Biochemist: The target is a DUF3617 family protein from Comamonadaceae.

Target sequence: MRAPSFSASGLFLLAALTLAGFSPSAQAARPGAFEVTETKSAIGNKPAKPPRVKNRCFVKEQVDKDGFLYPDQLLSQQFKQCRITQSQLVNKNRKEWTVQCGSMLTAEAHQVNAGANFQLHIDARLLGGAMKQTIDYSAKALKRACVEEDSRLE

Starting minibinder: MSEEKRRKFRREYREAMEQFREYLRNNGYPVEGEGEEPKTEEERELRREAKELMKEFEKVLVKMLRKKYQ

Backbone model:
Amino acid sequence: MRAPSFSASGLFLLAALTLAGFSPSAQAARPGAFEVTETKSAIGNKPAKPPRVKNRCFVKEQVDKDGFLYPDQLLSQQFKQCRITQSQLVNKNRKEWTVQCGSMLTAEAHQVNAGANFQLHIDARLLGGAMKQTIDYSAKALKRACVEEDSRLE
Amino acid sequence: MSEEKRRKFRREYREAMEQFREYLRNNGYPVEGEGEEPKTEEERELRREAKELMKEFEKVLVKMLRKKYQ
Repeated sequence: MRAPSFSASGLFLLAALTLAGFSPSAQAARPGAFEVTETKSAIGNKPAKPPRVKNRCFVKEQVDKDGFLYPDQLLSQQFKQCRITQSQLVNKNRKEWTVQCGSMLTAEAHQVNAGANFQLHIDARLLGGAMKQTIDYSAKALKRACVEEDSRLE
Repeated sequence: MSEEKRRKFRREYREAMEQFREYLRNNGYPVEGEGEEPKTEEERELRREAKELMKEFEKVLVKMLRKKYQ
């Protein structure tokens, strides 16, 4: 019992422990809790609203294979039928997309990861560019698991 | 224009207008079409700007939908 259960089980258990709940460390957009600052440019000729800060929970289904948050899921909080129409991994820390939401919105997005943190910039064009807005997310990873008060994608 | 195209036009118009109202609400505009009396000059300006944005959006939307369903 001692030799096979300790040595082999120990290595086997260590491997199992490293797999249980383990998420590969991507540059920034890992699943978990984040403090997210949202900044939107003005629509029309009025000053932009102050930035909003909110704690958010991102799950692994919201992170792509390269470690970036899907921007179409962020836009789906406001628009219907959003999908990514183009994507390009520029380097390990930067990805770019084009997103289309029905006939209403076309957006160009880029995300820059810095360690566990990220910045996501969205240039939204409504109705072929008749109206424009920029949206910036600056996300700081929190050193805790998600809690119920953390908003899901918004 | 055919009856089917007219039905699609009206549906897409209503959906887009509602989505844009929600978009304006998410940007801090008092967009409700009824009932909210502004109490400050700042609130009155926001309501005025929301109306202007809705009007411009509708104008462009109708042009796009007419082109799509001609």

Structural biologist: All structures and changes in binding here are predicted, not measured.

Biochemist: Round one pairs N27S with L53I. Binder N27, in helix 1, and L53, in helix 2, both touch target I43, and N27 hydrogen-bonds to target Q133. Briefly, what happens to binding?

Structural biologist: Little predicted change, so the starting design remains the template, our best so far. The variant has no reliable pose to explain why.

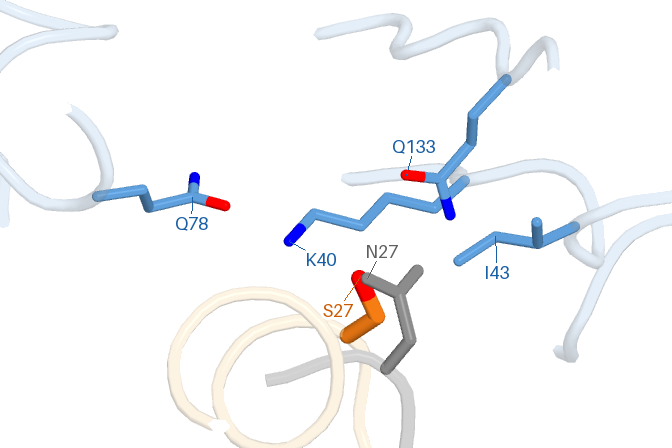
Binder N27S near target K40, I43 and Q133, with the old side chain gray, the new one orange and target residues blue. Each close-up shows one of several predicted models, with close polar atoms joined by dashes; the text follows the consensus of the predictions, so the two can differ.

Biochemist: L53V alone shortens that leucine against target I43. Is this variant worse than the template?

Structural biologist: No, it is predicted to be about equivalent, and the template stays. Its placement is uncertain, but a smaller hydrophobic residue seems tolerable here.

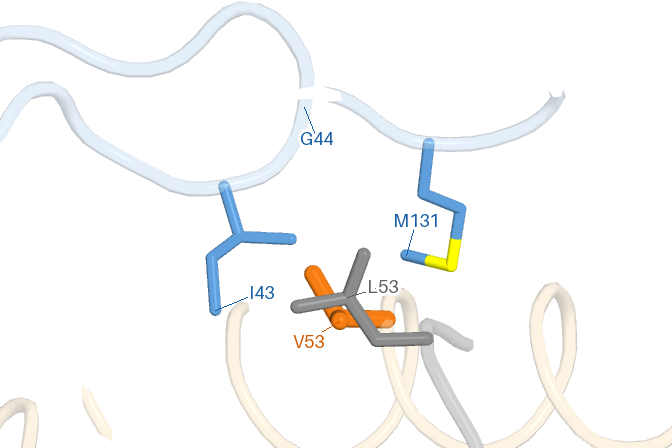
Binder L53V near target I43, G44 and M131.

Biochemist: Binder Y29, in the loop, grazes target I43, while E49, in helix 2, rests against target K46. Would a variant with Y29T and E49R lose grip?

Structural biologist: Yes, its predicted grip loosens. Arginine may repel the target lysine, but there is no dependable pose, and either substitution could be responsible.

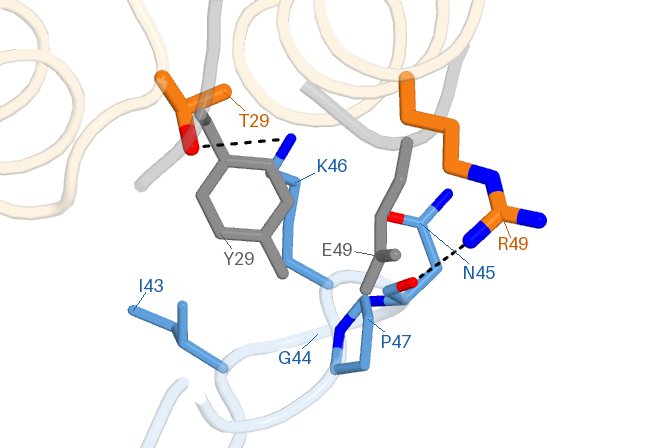
Binder E49R and Y29T beside target I43 through P47.

Biochemist: Y23A removes a helix 1 ring that contacts target I43, F79 and L126 and hydrogen-bonds to Q133. Weaker or stronger?

Structural biologist: Weaker, by prediction. The new contacts are unclear, but alanine presumably cannot replace either the ring's packing or the hydroxyl's bond.

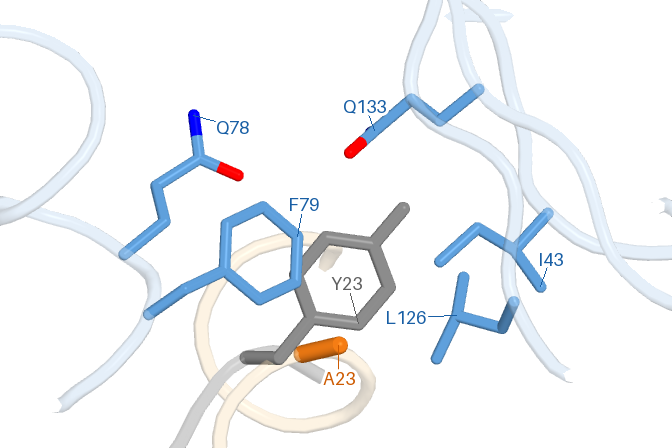
Binder Y23A among target I43, F79, L126 and Q133.

Biochemist: Binder F20, in helix 1, lies against target L126 and M131. How would F20N change engagement, together with N27Y at the contact with target I43 and Q133?

Structural biologist: Computed engagement weakens, with no clear pose. Asparagine probably suits that greasy patch poorly, though the added tyrosine could also matter.

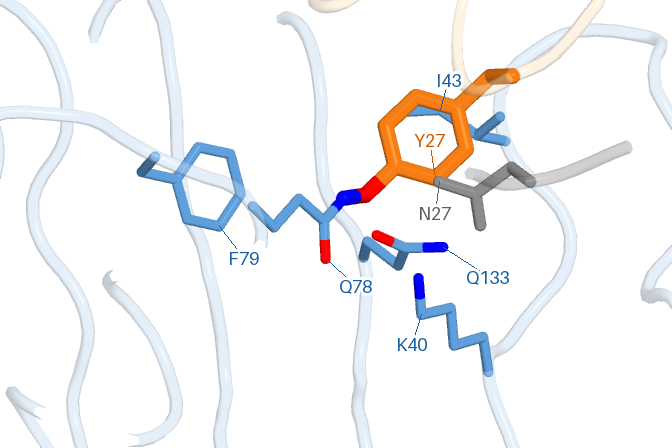
Binder N27Y near target K40, I43, F79 and Q133.

Biochemist: N27D puts a charge on that same neighbor of target I43 and Q133. Its effect on binding, in brief?

Structural biologist: Predicted binding improves, and this becomes the template. D27 forms salt bridges with target K40 and K49, plus a backbone hydrogen bond with K49. Aspartate is about the size of asparagine, so the gain likely comes from complementing those lysines.

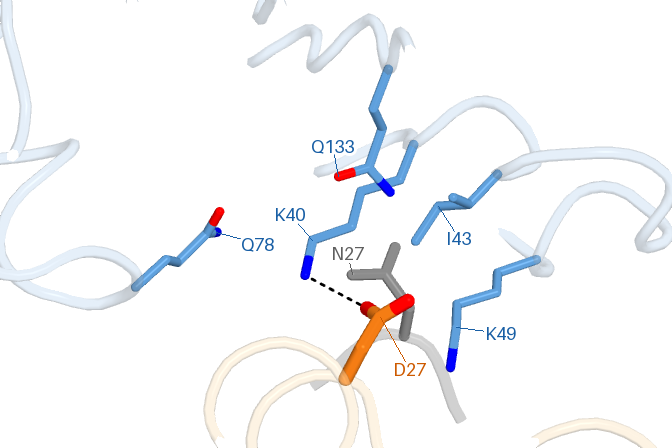
Binder N27D near target K40, K49 and Q133.

Biochemist: Binder E56, in helix 2, has no lasting target contact. Does E56L bind worse than the new template?

Structural biologist: No, about the same in the predictions, so it is not kept. Leucine only brushes target M131, perhaps too lightly to matter. Binder N26 gains a hydrogen bond to the target's Q77 backbone, and binder E52 meets target K46.

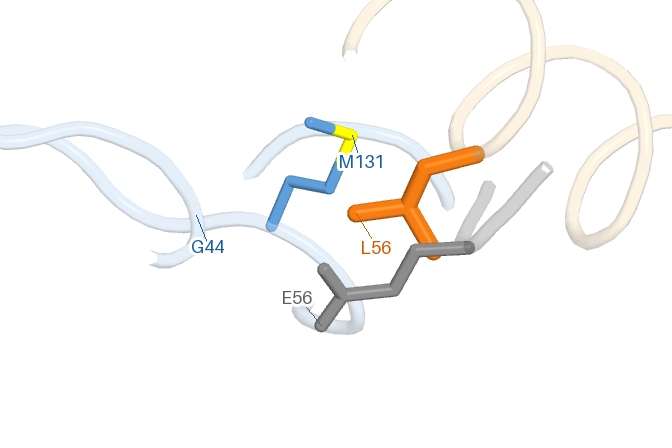
Binder E56L near target G44 and M131.

Biochemist: Would shortening that unengaged glutamate with E56D loosen the grip?

Structural biologist: No, the expected grip is much the same, and the template stands. D56 still finds no steady partner. Binder D27 and E52 gain packing against target K40 and K46, respectively, without evident benefit.

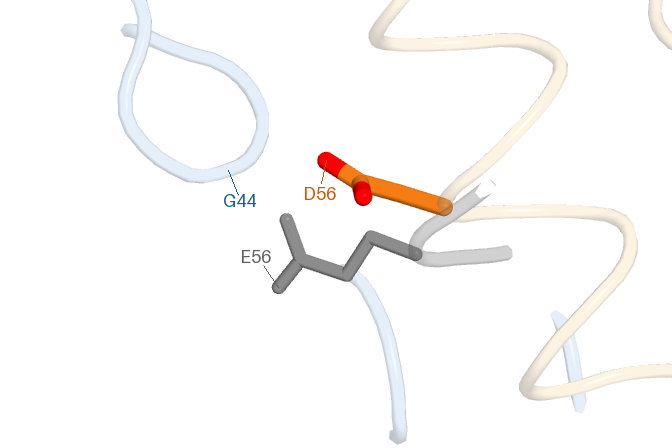
Binder E56D near target G44.

Biochemist: D27G and L53G remove the acid paired with target K40 and K49 and the leucine against target I43 and K46. Stronger or weaker?

Structural biologist: Predicted binding is weaker, and the pose unresolved. Glycine offers neither charge nor packing, and may also destabilize both helices.

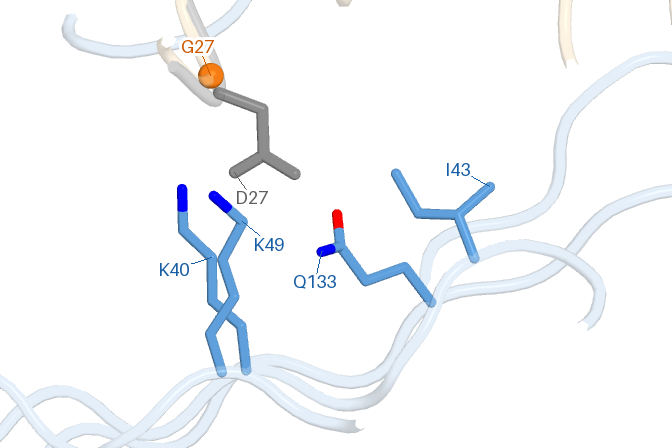
Binder D27G, laid onto the earlier design's pose, near target K40, I43 and K49.

Biochemist: In helix 2, binder F57 touches target L127 and M131, and binder L61 also meets L127. What do F57Y and L61Y do to engagement?

Structural biologist: They are predicted to weaken it. No trustworthy pose emerges, but burying hydroxyls against this nonpolar surface could be costly.

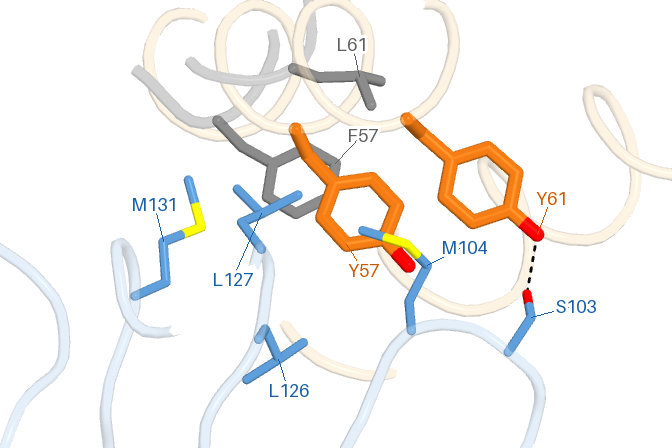
Binder F57Y and L61Y near target M104, L127 and M131.

Biochemist: Y23V replaces the ring at target I43, F79 and Q133, while D27W replaces the partner of target K40 and K49. Briefly, the effect?

Structural biologist: Predicted binding is greatly impaired. The geometry is uncertain, but losing aromatic packing and salt bridges together is a plausible cause.

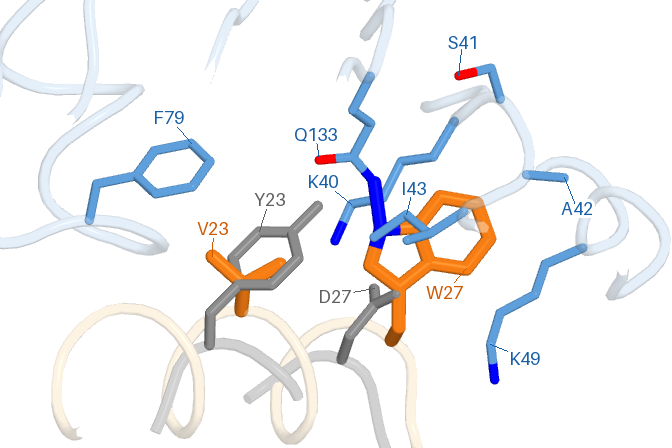
Binder D27W and Y23V near target K40, I43, K49 and F79.

Biochemist: L53E changes the leucine on target I43 and K46, and L61W the one on target L127. Is that worse than the template?

Structural biologist: Yes, it is computed to be worse, with no settled pose. Charge beside target I43 or bulk beside L127 might be responsible.

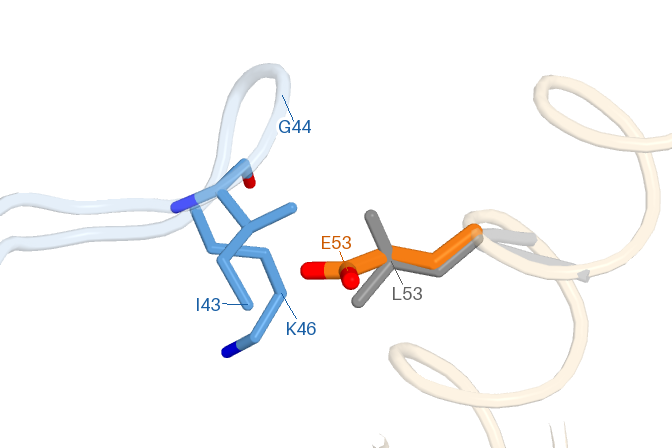
Binder L53E, laid onto the earlier design's pose, near target I43, G44 and K46.

Biochemist: Binder Y23 and L53 share a contact with target I43. With Y23D and L53W, would the binder lose grip?

Structural biologist: Yes, its modelled grip loosens sharply. It cannot be placed reliably, but aspartate may sit badly among hydrophobic residues, and tryptophan may crowd them.

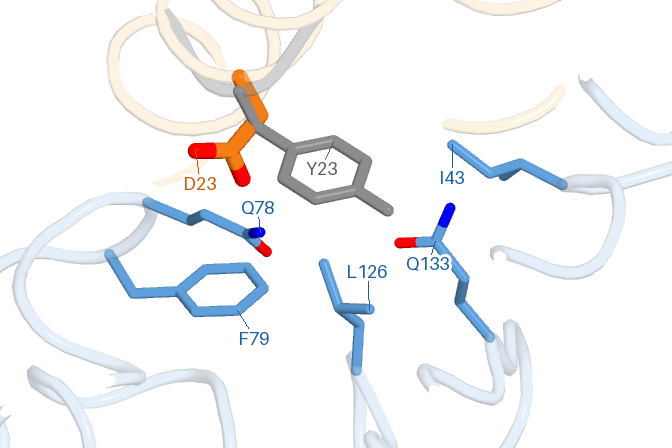
Binder Y23D, laid onto the earlier design's pose, among target I43, F79 and Q133.

Biochemist: Y23R changes the tyrosine at target I43, F79 and Q133, and F57W enlarges the ring on target L127 and M131. Weaker or stronger?

Structural biologist: Weaker in the predictions. R23 keeps those partners, hydrogen bond included, and adds target M131. W57 trades target L127 for I43, while binder F20 loses target M131 and gains L127. Burying a charge or rearranging the rings may cost more than the new contacts return.

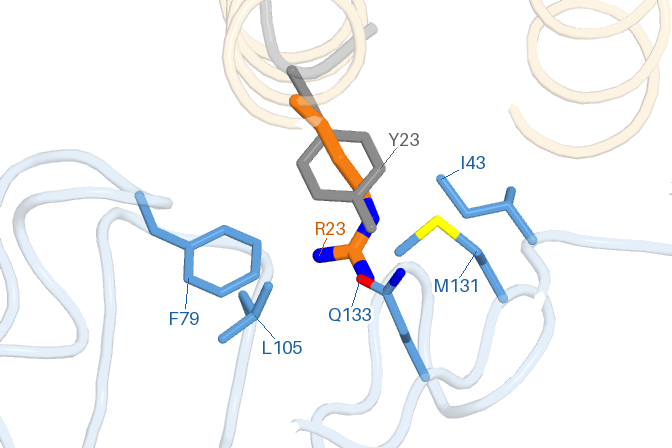
Binder Y23R among target I43, F79, M131 and Q133.

Biochemist: Binder A16, in helix 1, touches target M104, and V60, in helix 2, touches target L127 and A130. How would A16L with V60A alter engagement?

Structural biologist: Predicted engagement strengthens greatly, and both enter the template. L16 still meets target M104, while A60 only skims its former partners. Binder E12 gains a hydrogen bond to target S103, and binder E52 contacts target K46. Leucine may cover the methionine better while alanine lets the helices settle, but neither is tested alone.

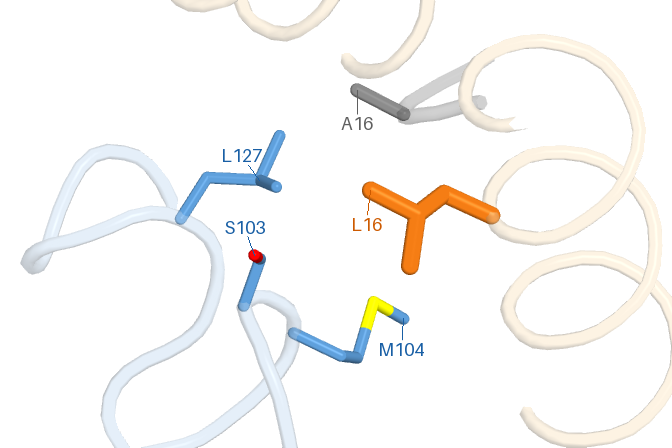
Binder A16L near target S103, M104 and L127.

Biochemist: Binder G28, in the loop, has no stable target contact, while E49 touches target K46 and pairs with K49. In short, G28E plus E49D and binding?

Structural biologist: A predicted improvement, and both are kept. E28 packs and forms a salt bridge with target R52, and makes a backbone hydrogen bond with target K49, as does binder D27. D49 bridges to target K46. Binder Y23 gains target Q78 but loses I43 and L126, and D27 loses a hydrogen bond to target Q133. Better charge pairing probably outweighs the losses, though each substitution's share is unknown.

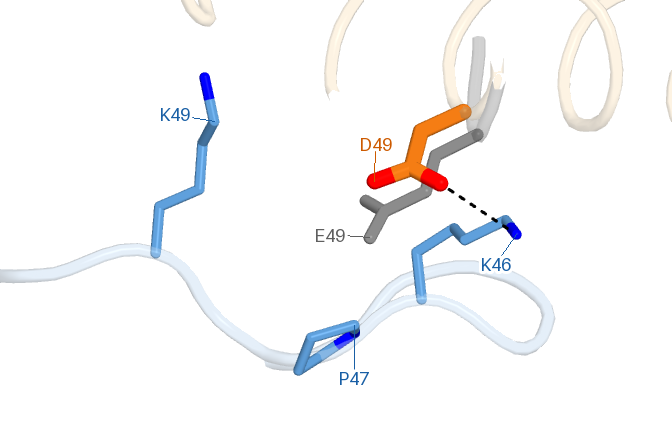
Binder E49D near target K46, P47 and K49.

Biochemist: Which design is best overall?

Structural biologist: The one carrying A16L, N27D, G28E, E49D and V60A, predicted to bind far better than the start: MSEEKRRKFRREYRELMEQFREYLRNDEYPVEGEGEEPKTEEERELRRDAKELMKEFEKALVKMLRKKYQ

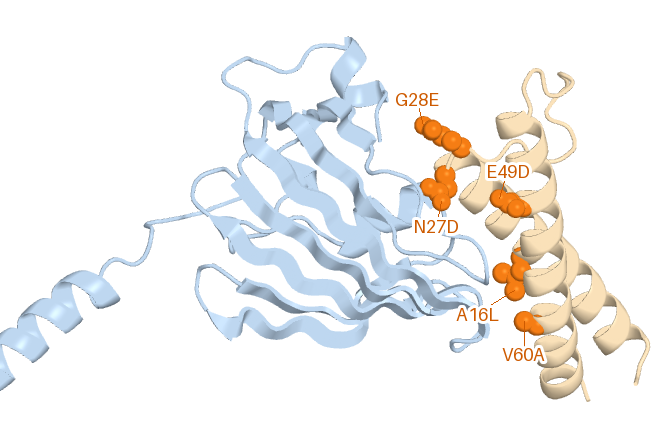
The final complex, with the target pale blue, the binder pale orange and side chains that differ from the start as orange spheres.

Biochemist: What does this target want from a binder?

Structural biologist: The predictions favor a hydrophobic center edged with acids. Binder L16, F20, F57, L61 and M64 cover the target patch of M104, L126, L127 and M131, and leucine at 16 does well paired with alanine at 60. Binder position 23 favors tyrosine, to lie against target F79 and hydrogen-bond to Q133. Position 53 suits a medium aliphatic side chain against target I43. Acids at binder 27, 28 and 49 complement target K40, R52 and K46, with the clearest evidence for D27, while binder position 56 is tolerant.

The predictions disfavor removing the Y23 ring. Judging from paired substitutions only, they also discourage polar or oversized residues in the hydrophobic center, glycines at helical contacts, and positive charge facing the target's lysines.